Swapping residues in a nanobody against a UPF0235 protein

The target was the UPF0235 protein GL267_00605 from Acidithiobacillus.

Target sequence: MLPPYLRLQGDGLYLRVHVQPGAKADEITGCHGDALKIRLRARAMEGAANTALSAFLCATLHLRNSQITLVQGESARTKVLWIRAASTRTRSQLAEYATPSYPNPVHRKIR

Starting nanobody, numbered sequentially along the chain: QVQLQESGGGLVQAGGSLRLSCAASGNTSSVLGYGWYRQAPGKEREFVAAIFWNGNTDYADSVKGRFTISRDNAKNTVYLQMNSLKPEDTAVYYCASDLGDYWGQGTQVTVSS

A model of the two together, with the target as the first chain:
Amino acid sequence: MLPPYLRLQGDGLYLRVHVQPGAKADEITGCHGDALKIRLRARAMEGAANTALSAFLCATLHLRNSQITLVQGESARTKVLWIRAASTRTRSQLAEYATPSYPNPVHRKIR
Amino acid sequence: QVQLQESGGGLVQAGGSLRLSCAASGNTSSVLGYGWYRQAPGKEREFVAAIFWNGNTDYADSVKGRFTISRDNAKNTVYLQMNSLKPEDTAVYYCASDLGDYWGQGTQVTVSS
Repeated sequence: MLPPYLRLQGDGLYLRVHVQPGAKADEITGCHGDALKIRLRARAMEGAANTALSAFLCATLHLRNSQITLVQGESARTKVLWIRAASTRTRSQLAEYATPSYPNPVHRKIR
Repeated sequence: QVQLQESGGGLVQAGGSLRLSCAASGNTSSVLGYGWYRQAPGKEREFVAAIFWNGNTDYADSVKGRFTISRDNAKNTVYLQMNSLKPEDTAVYYCASDLGDYWGQGTQVTVSS
């Protein structure tokens, strides 16, 4: 069963996230309701948070910017992203954040 | 339930252009996006382009710069403008809601050299 924040579609997926701006570090902190909670250093300004979110996800999941498209929630903390051509590794990594052992510092360091 | 109907396919010479249309009807208010896929004989269906609720778009690398996806919300219609067509673009083109939840019947595009 996939976590509620993931929906697979063809070779891609939709990812629902909840963004907490103004944090001390950029990190995934596990589930927040039906979303993957992501803390970002970036301020709560709309453009800065969206840019930081994309950059963080690309670095963390080993994606190119061209693979990520914001599809909903441009002005909201809860956002939906389309990730095209998500590898099996990327899909597995995303699913692991919902496990009972998360947030284990070892899991968050897989970059 | 969403119903999708493609149109605009046909035979065209290499270097030519076609515009495909996809009319959407039914419960469209919750759809996150629409996309085009294509399937050539003997190959798997592949992603071509998508347009989302917020207007953002995504394209397969093979069509970037040649194809443009757009929509007319008043007509509930999505378009794929295909320029600089190549024989390898020959395929049945399918419109899809939420990139695979609902599919149209397909429209044939044949590009002759």

Every structure and outcome here came from computation, and none from measurement.

Round one swapped F to L at position 52, in the binder's CDR2, where the phenylalanine ring lay against the target's Y14, T69, V71 and W82. Against the starting design, our first template, the swap was predicted to leave a much poorer binder. The variant could not be placed reliably on the target. Leucine is also hydrophobic, but probably lacked the broad, flat face this patch needed.

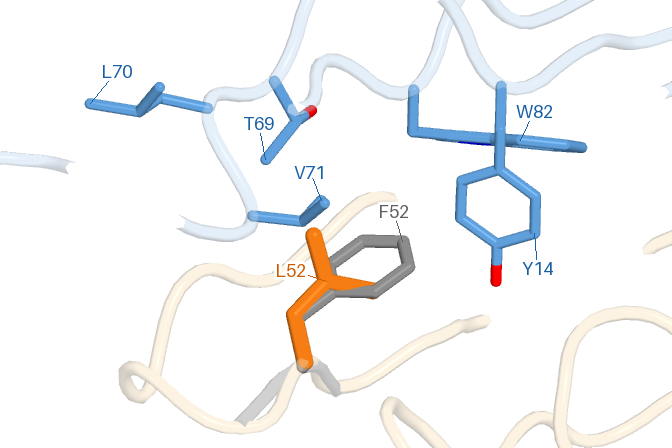
F to L at position 52, overlaid on the earlier pose near target Y14, T69, V71 and W82, with the old side chain gray, the new one orange and target residues blue. Throughout, dashed lines are the polar contacts of just the one model drawn; the discussion ignores those that don't recur across predictions.

Round two paired N to E at position 54 with G to N at position 100. The binder's N54, in CDR2, hydrogen-bonded to the backbone of target L70 and rested on V71, while G100, in CDR3, only grazed target Q9. The computed verdict was detrimental, and the template stayed. No dependable pose emerged. Losing asparagine's amide hydrogen-bond donor may have mattered, but the two swaps could not be judged separately.

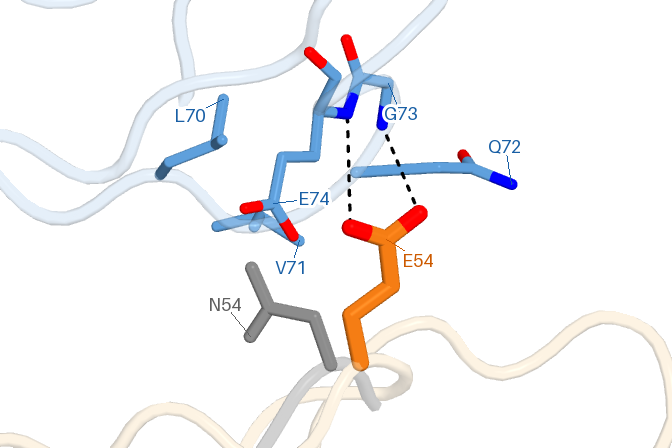
N to E at position 54, beside target L70, V71, Q72 and E74.

Round three combined N to R at position 56 with G to D at position 100. The binder's N56, in CDR2, hydrogen-bonded to the backbone of target L70, and G100 lay at the edge of target Q9. This form was predicted to perform better than the template, and replaced it. R56 kept the backbone bond, leaned on target T69 and formed a salt bridge with E74, while D100 only brushed R7 and Q9.

Elsewhere, binder L32 gained contact with target Q72 and V80, and binder Y37 bonded to Q9. Binder L99 lost its contact with target W82, and binder D101 its bond to Q9. The interface seemed to have resettled, though this round could not say which swap helped.

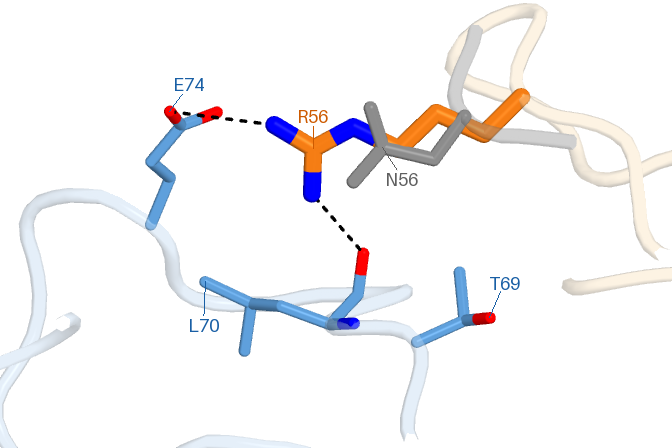
N to R at position 56, with target T69, L70 and E74.

Round four tried D to E at position 100, where the aspartate lightly touched target R7 and Q9. The modelled variant probably bound much less tightly, and was dropped. It had no trustworthy pose. Since the charge was unchanged, the extra carbon may have upset the shape of CDR3, although such faint contacts did not explain so large an effect.

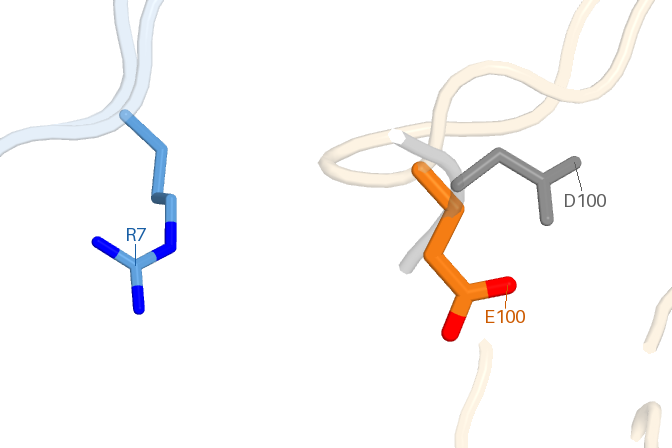
D to E at position 100, near target R7.

Round five swapped R to N at position 56. The arginine had touched target T69, bonded to the L70 backbone and paired with E74. The swap was predicted to be beneficial for binding, and entered the template. N56 kept only the backbone bond, so the salt bridge was evidently dispensable, perhaps because holding a long, flexible side chain still has a cost. D100 was now the only difference from the start, which credited it with the gain in round three.

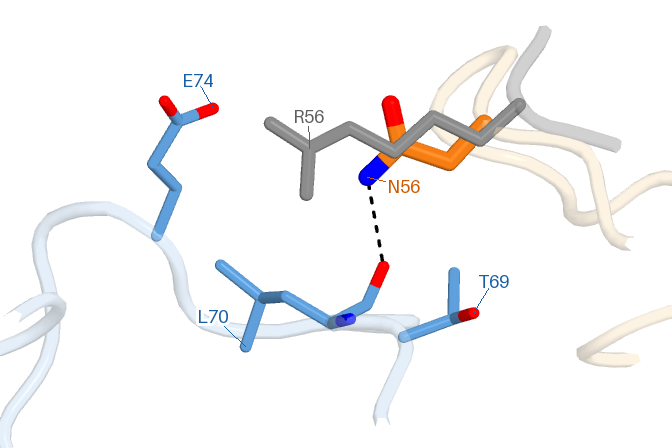
R to N at position 56, with target T69, L70 and E74.

Round six tried L to Y at position 99, a CDR3 residue with a backbone hydrogen bond to target R7. The variant's predicted affinity was far lower than the template's, and it was set aside. Its placement was uncertain. Tyrosine has the same backbone atoms, so its bulk may have kept the loop from lying against the target strand.

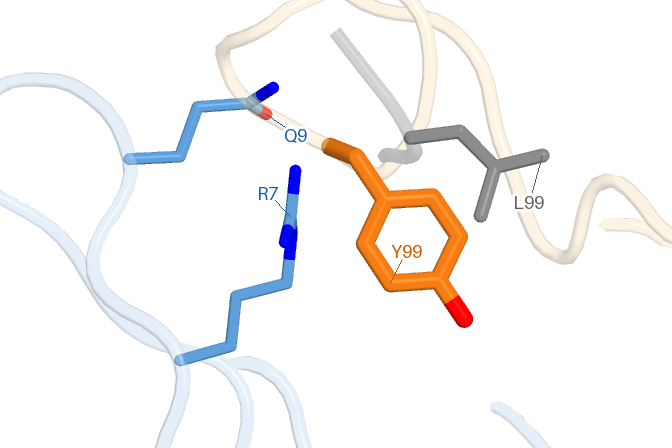
L to Y at position 99, overlaid on the earlier pose near target R7 and Q9.

Round seven joined L to I at position 32 with D to K at position 101. The binder's L32, in CDR1, sat against target Q72 and V80, and D101, in CDR3, formed a salt bridge with target R7. Together the swaps were predicted to leave a much poorer binder, and neither was kept. No convincing pose was found. A lysine facing an arginine could have turned attraction into repulsion, but the isoleucine may have contributed too.

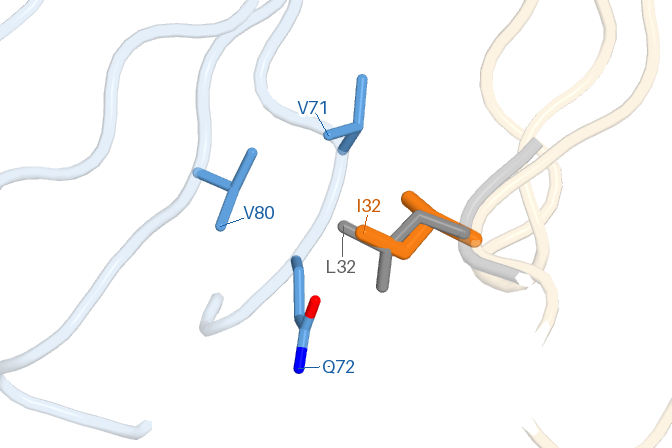
L to I at position 32, near target V71, Q72 and V80.

Round eight swapped W to I at position 53, in CDR2. The tryptophan had hydrogen-bonded to the backbone of target V71 and lain against Q72. The computed verdict was beneficial, and I53 joined the template. Isoleucine kept the Q72 contact without the hydrogen bond. A compact side chain may have fitted more easily, though the contacts alone did not account for the gain.

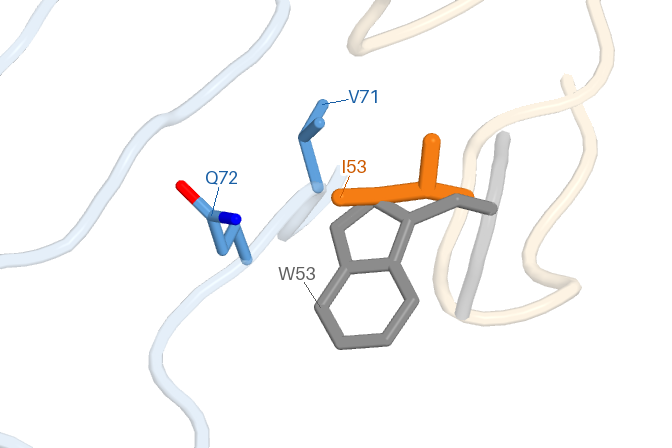
W to I at position 53, beside target V71 and Q72.

Round nine tried D to G at position 100, where the aspartate just reached target Q9. This form was predicted to perform worse than the template, so D100 stayed. Glycine made no lasting contact, binder S97 lost its backbone bond to target Q9, and binder F47 came off target W82. Those wider losses suggested that aspartate helped hold CDR3 in a shape that flexible glycine could not maintain.

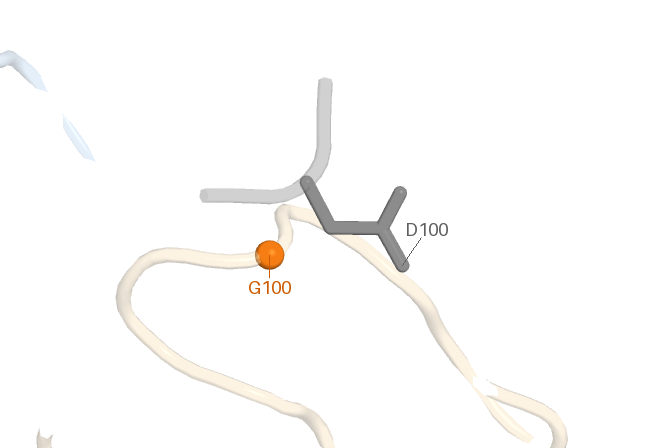
D to G at position 100, with no target residue near enough to draw.

Round ten paired F to V at position 52 with D to R at position 101. The binder's F52 covered target Y14, T69, V71 and W82, while D101 by now had no persistent contact. The modelled variant probably bound much less tightly, and was discarded. It found no reliable position on the target. Losing the ring was a plausible cause, given round one, but the charge reversal could not be excluded.

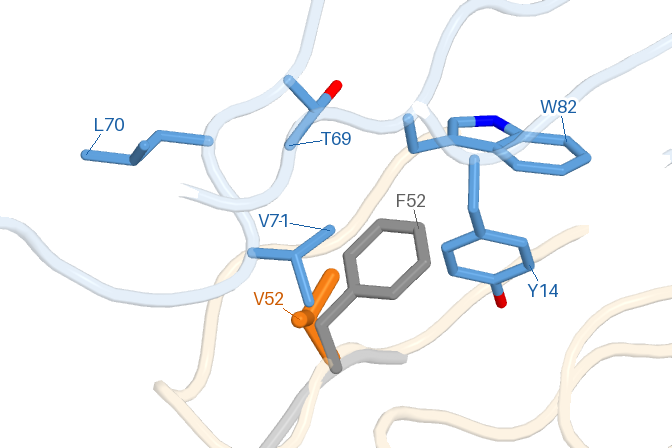
F to V at position 52, overlaid on the earlier pose near target Y14, T69, V71 and W82.

Round eleven swapped S to T at position 97, a CDR3 residue whose backbone hydrogen-bonded to target Q9. The swap was predicted to be beneficial for binding, and was carried forward. T97 made the same bond, so the contacts offered no explanation. Threonine's branched side chain favors an extended backbone and may have steadied the base of the loop.

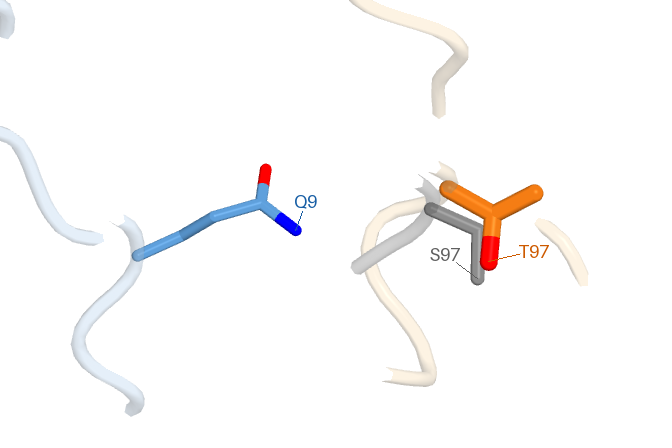
S to T at position 97, beside target Q9.

Round twelve tried D to Y at position 98, in CDR3. The aspartate rested on target Y14 and had a backbone hydrogen bond with R7. Predicted affinity was far lower than the template's, and D98 stayed. The variant's pose was unreliable. A large ring may have crowded the surface around Y14, and the swap also removed a negative charge near the target's arginine.

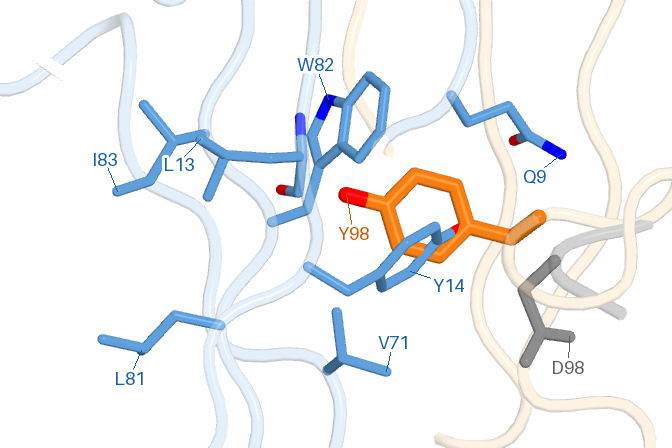
D to Y at position 98, overlaid on the earlier pose near target Q9, Y14, V71 and W82.

Round thirteen swapped F to Y at position 52, where the ring still met target Y14, T69, V71 and W82. This was predicted to leave a much poorer binder, so the template stood. The variant could not be positioned with confidence. Tyrosine adds only a hydroxyl, which may have lacked room or a hydrogen-bond partner. With the leucine and valine variants, this pointed to a site closely matched to phenylalanine.

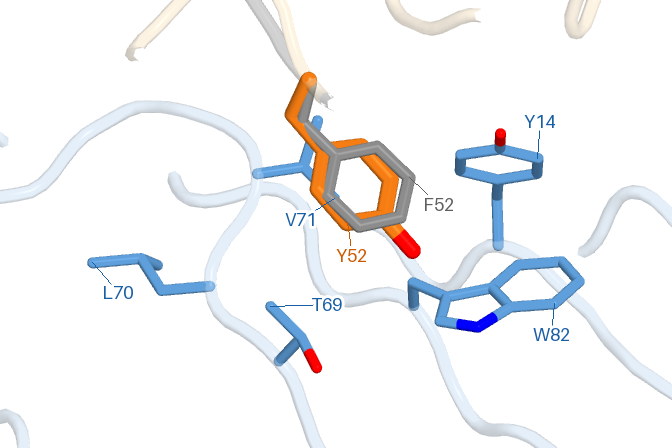
F to Y at position 52, overlaid on the earlier pose near target Y14, T69, V71 and W82.

Round fourteen tried N to T at position 56, where the asparagine lay on target T69 and bonded to the L70 backbone. The computed verdict was strongly detrimental, and the swap was dropped. T56 only skimmed those residues. Although polar, threonine was probably too short to make the hydrogen bond.

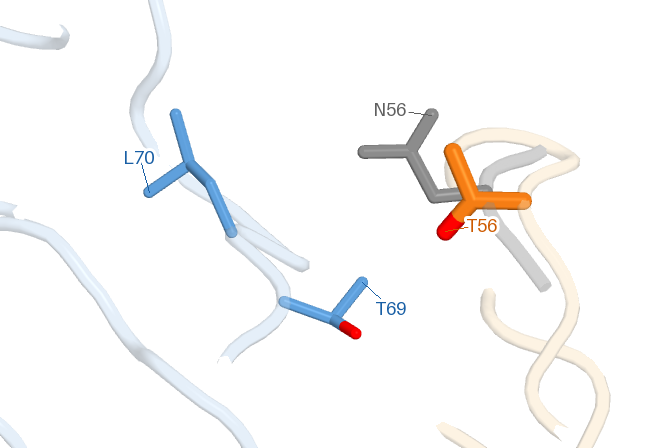
N to T at position 56, beside target T69 and L70.

Round fifteen took L to I at position 32 on its own, with the leucine resting against target V80. This form was predicted to perform worse than the template, and L32 stayed. Isoleucine lost V80 and only brushed target V71 and Q72, probably because branching nearer the backbone changed its reach. The drop was milder than in round seven, hinting that K101 had added harm there, though the templates differed.

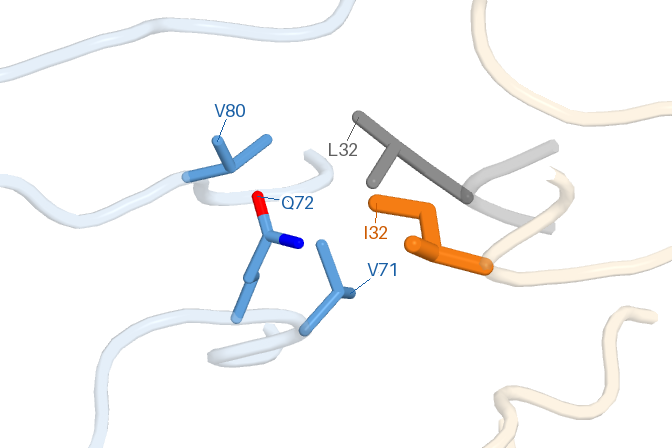
L to I at position 32, near target V71, Q72 and V80.

Round sixteen combined L to G at position 99 with D to A at position 100. The binder's L99 hardly touched target R7, and D100 had a backbone bond to target Q9. The modelled variant probably bound much less tightly, and was not kept. Yet both new residues made backbone bonds to Q9, A100 also nestled against it, and binder D101 regained its salt bridge with R7. These contacts did not explain the loss. A looser loop might have, but neither swap was tested alone.

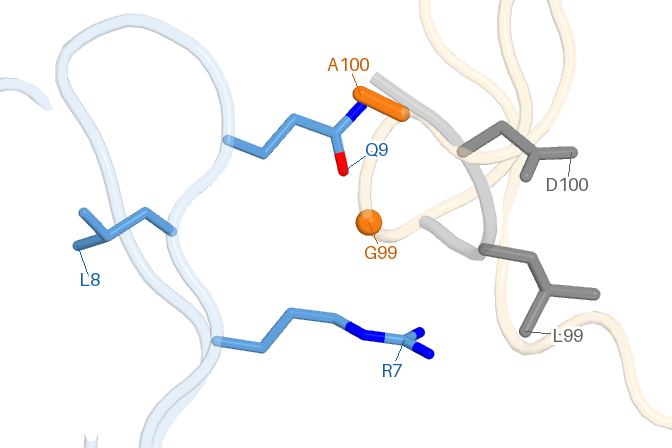
L to G at position 99 and D to A at position 100, along target R7, L8 and Q9.

Round seventeen tried N to M at position 56, where the asparagine touched target T69 and bonded to the L70 backbone. The swap was predicted to be highly detrimental to binding, and N56 stayed. Methionine kept the T69 contact and binder L32 picked up target Q72, but the backbone bond was gone. Asparagine and arginine could both donate that bond, whereas threonine and methionine had lost it, making it the likely requirement.

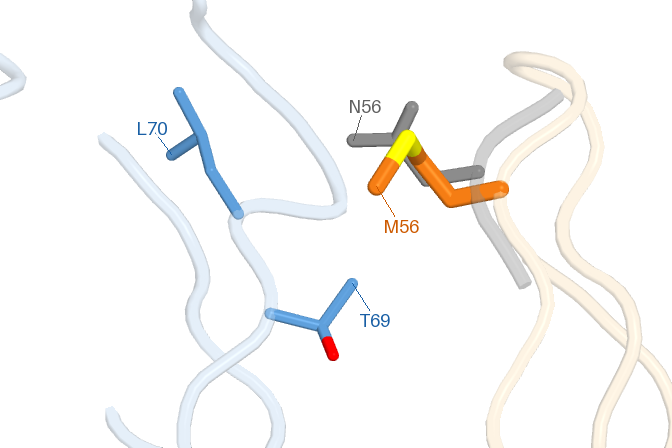
N to M at position 56, beside target T69 and L70.

The best design was the template from round eleven, carrying W to I at position 53, S to T at position 97 and G to D at position 100. It was predicted to bind far better than the start, with a confidently modelled interface.

Final nanobody: QVQLQESGGGLVQAGGSLRLSCAASGNTSSVLGYGWYRQAPGKEREFVAAIFINGNTDYADSVKGRFTISRDNAKNTVYLQMNSLKPEDTAVYYCATDLDDYWGQGTQVTVSS

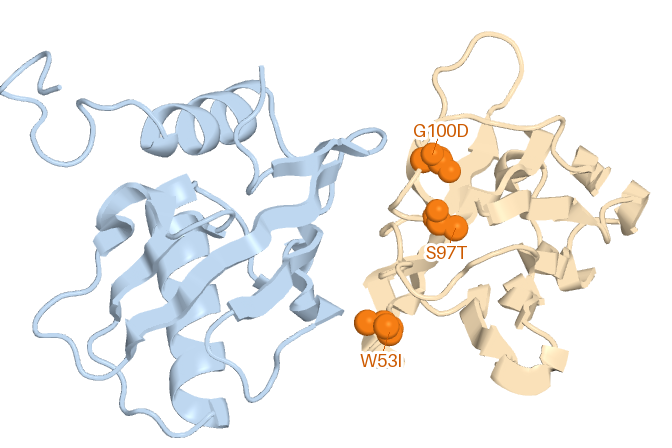
The final complex, with the target pale blue, the binder pale orange and side chains that differ from the start as orange spheres.

For this target, which offered mostly strand residues, the predictions favored a close fit from CDR2. They favored phenylalanine at binder position 52 over target Y14, T69, V71 and W82, and compact isoleucine at 53 against Q72. Asparagines at 54 and 56 supplied hydrogen bonds to the target backbone around L70, with the clearest evidence at 56. In CDR1, leucine at 32 reached target V80.

In CDR3, the predictions favored threonine at 97 and short aspartates at 98 and 100, whose backbones bonded to target R7 and Q9. Binder Y37 also held target Q9, F47 and D58 met W82 and R84, and the Y59 backbone bonded to R84. The D58 contact with R84 included a salt bridge, but none of these supporting positions was varied.

The predictions argued against shrinking the ring at binder position 52 or adding a hydroxyl to it, losing the backbone bond at 56, putting isoleucine at 32, placing tyrosine at 98 or 99, and lengthening or removing the side chain at 100. Positive charge at 101 was also suspect, though it was only tried alongside other swaps.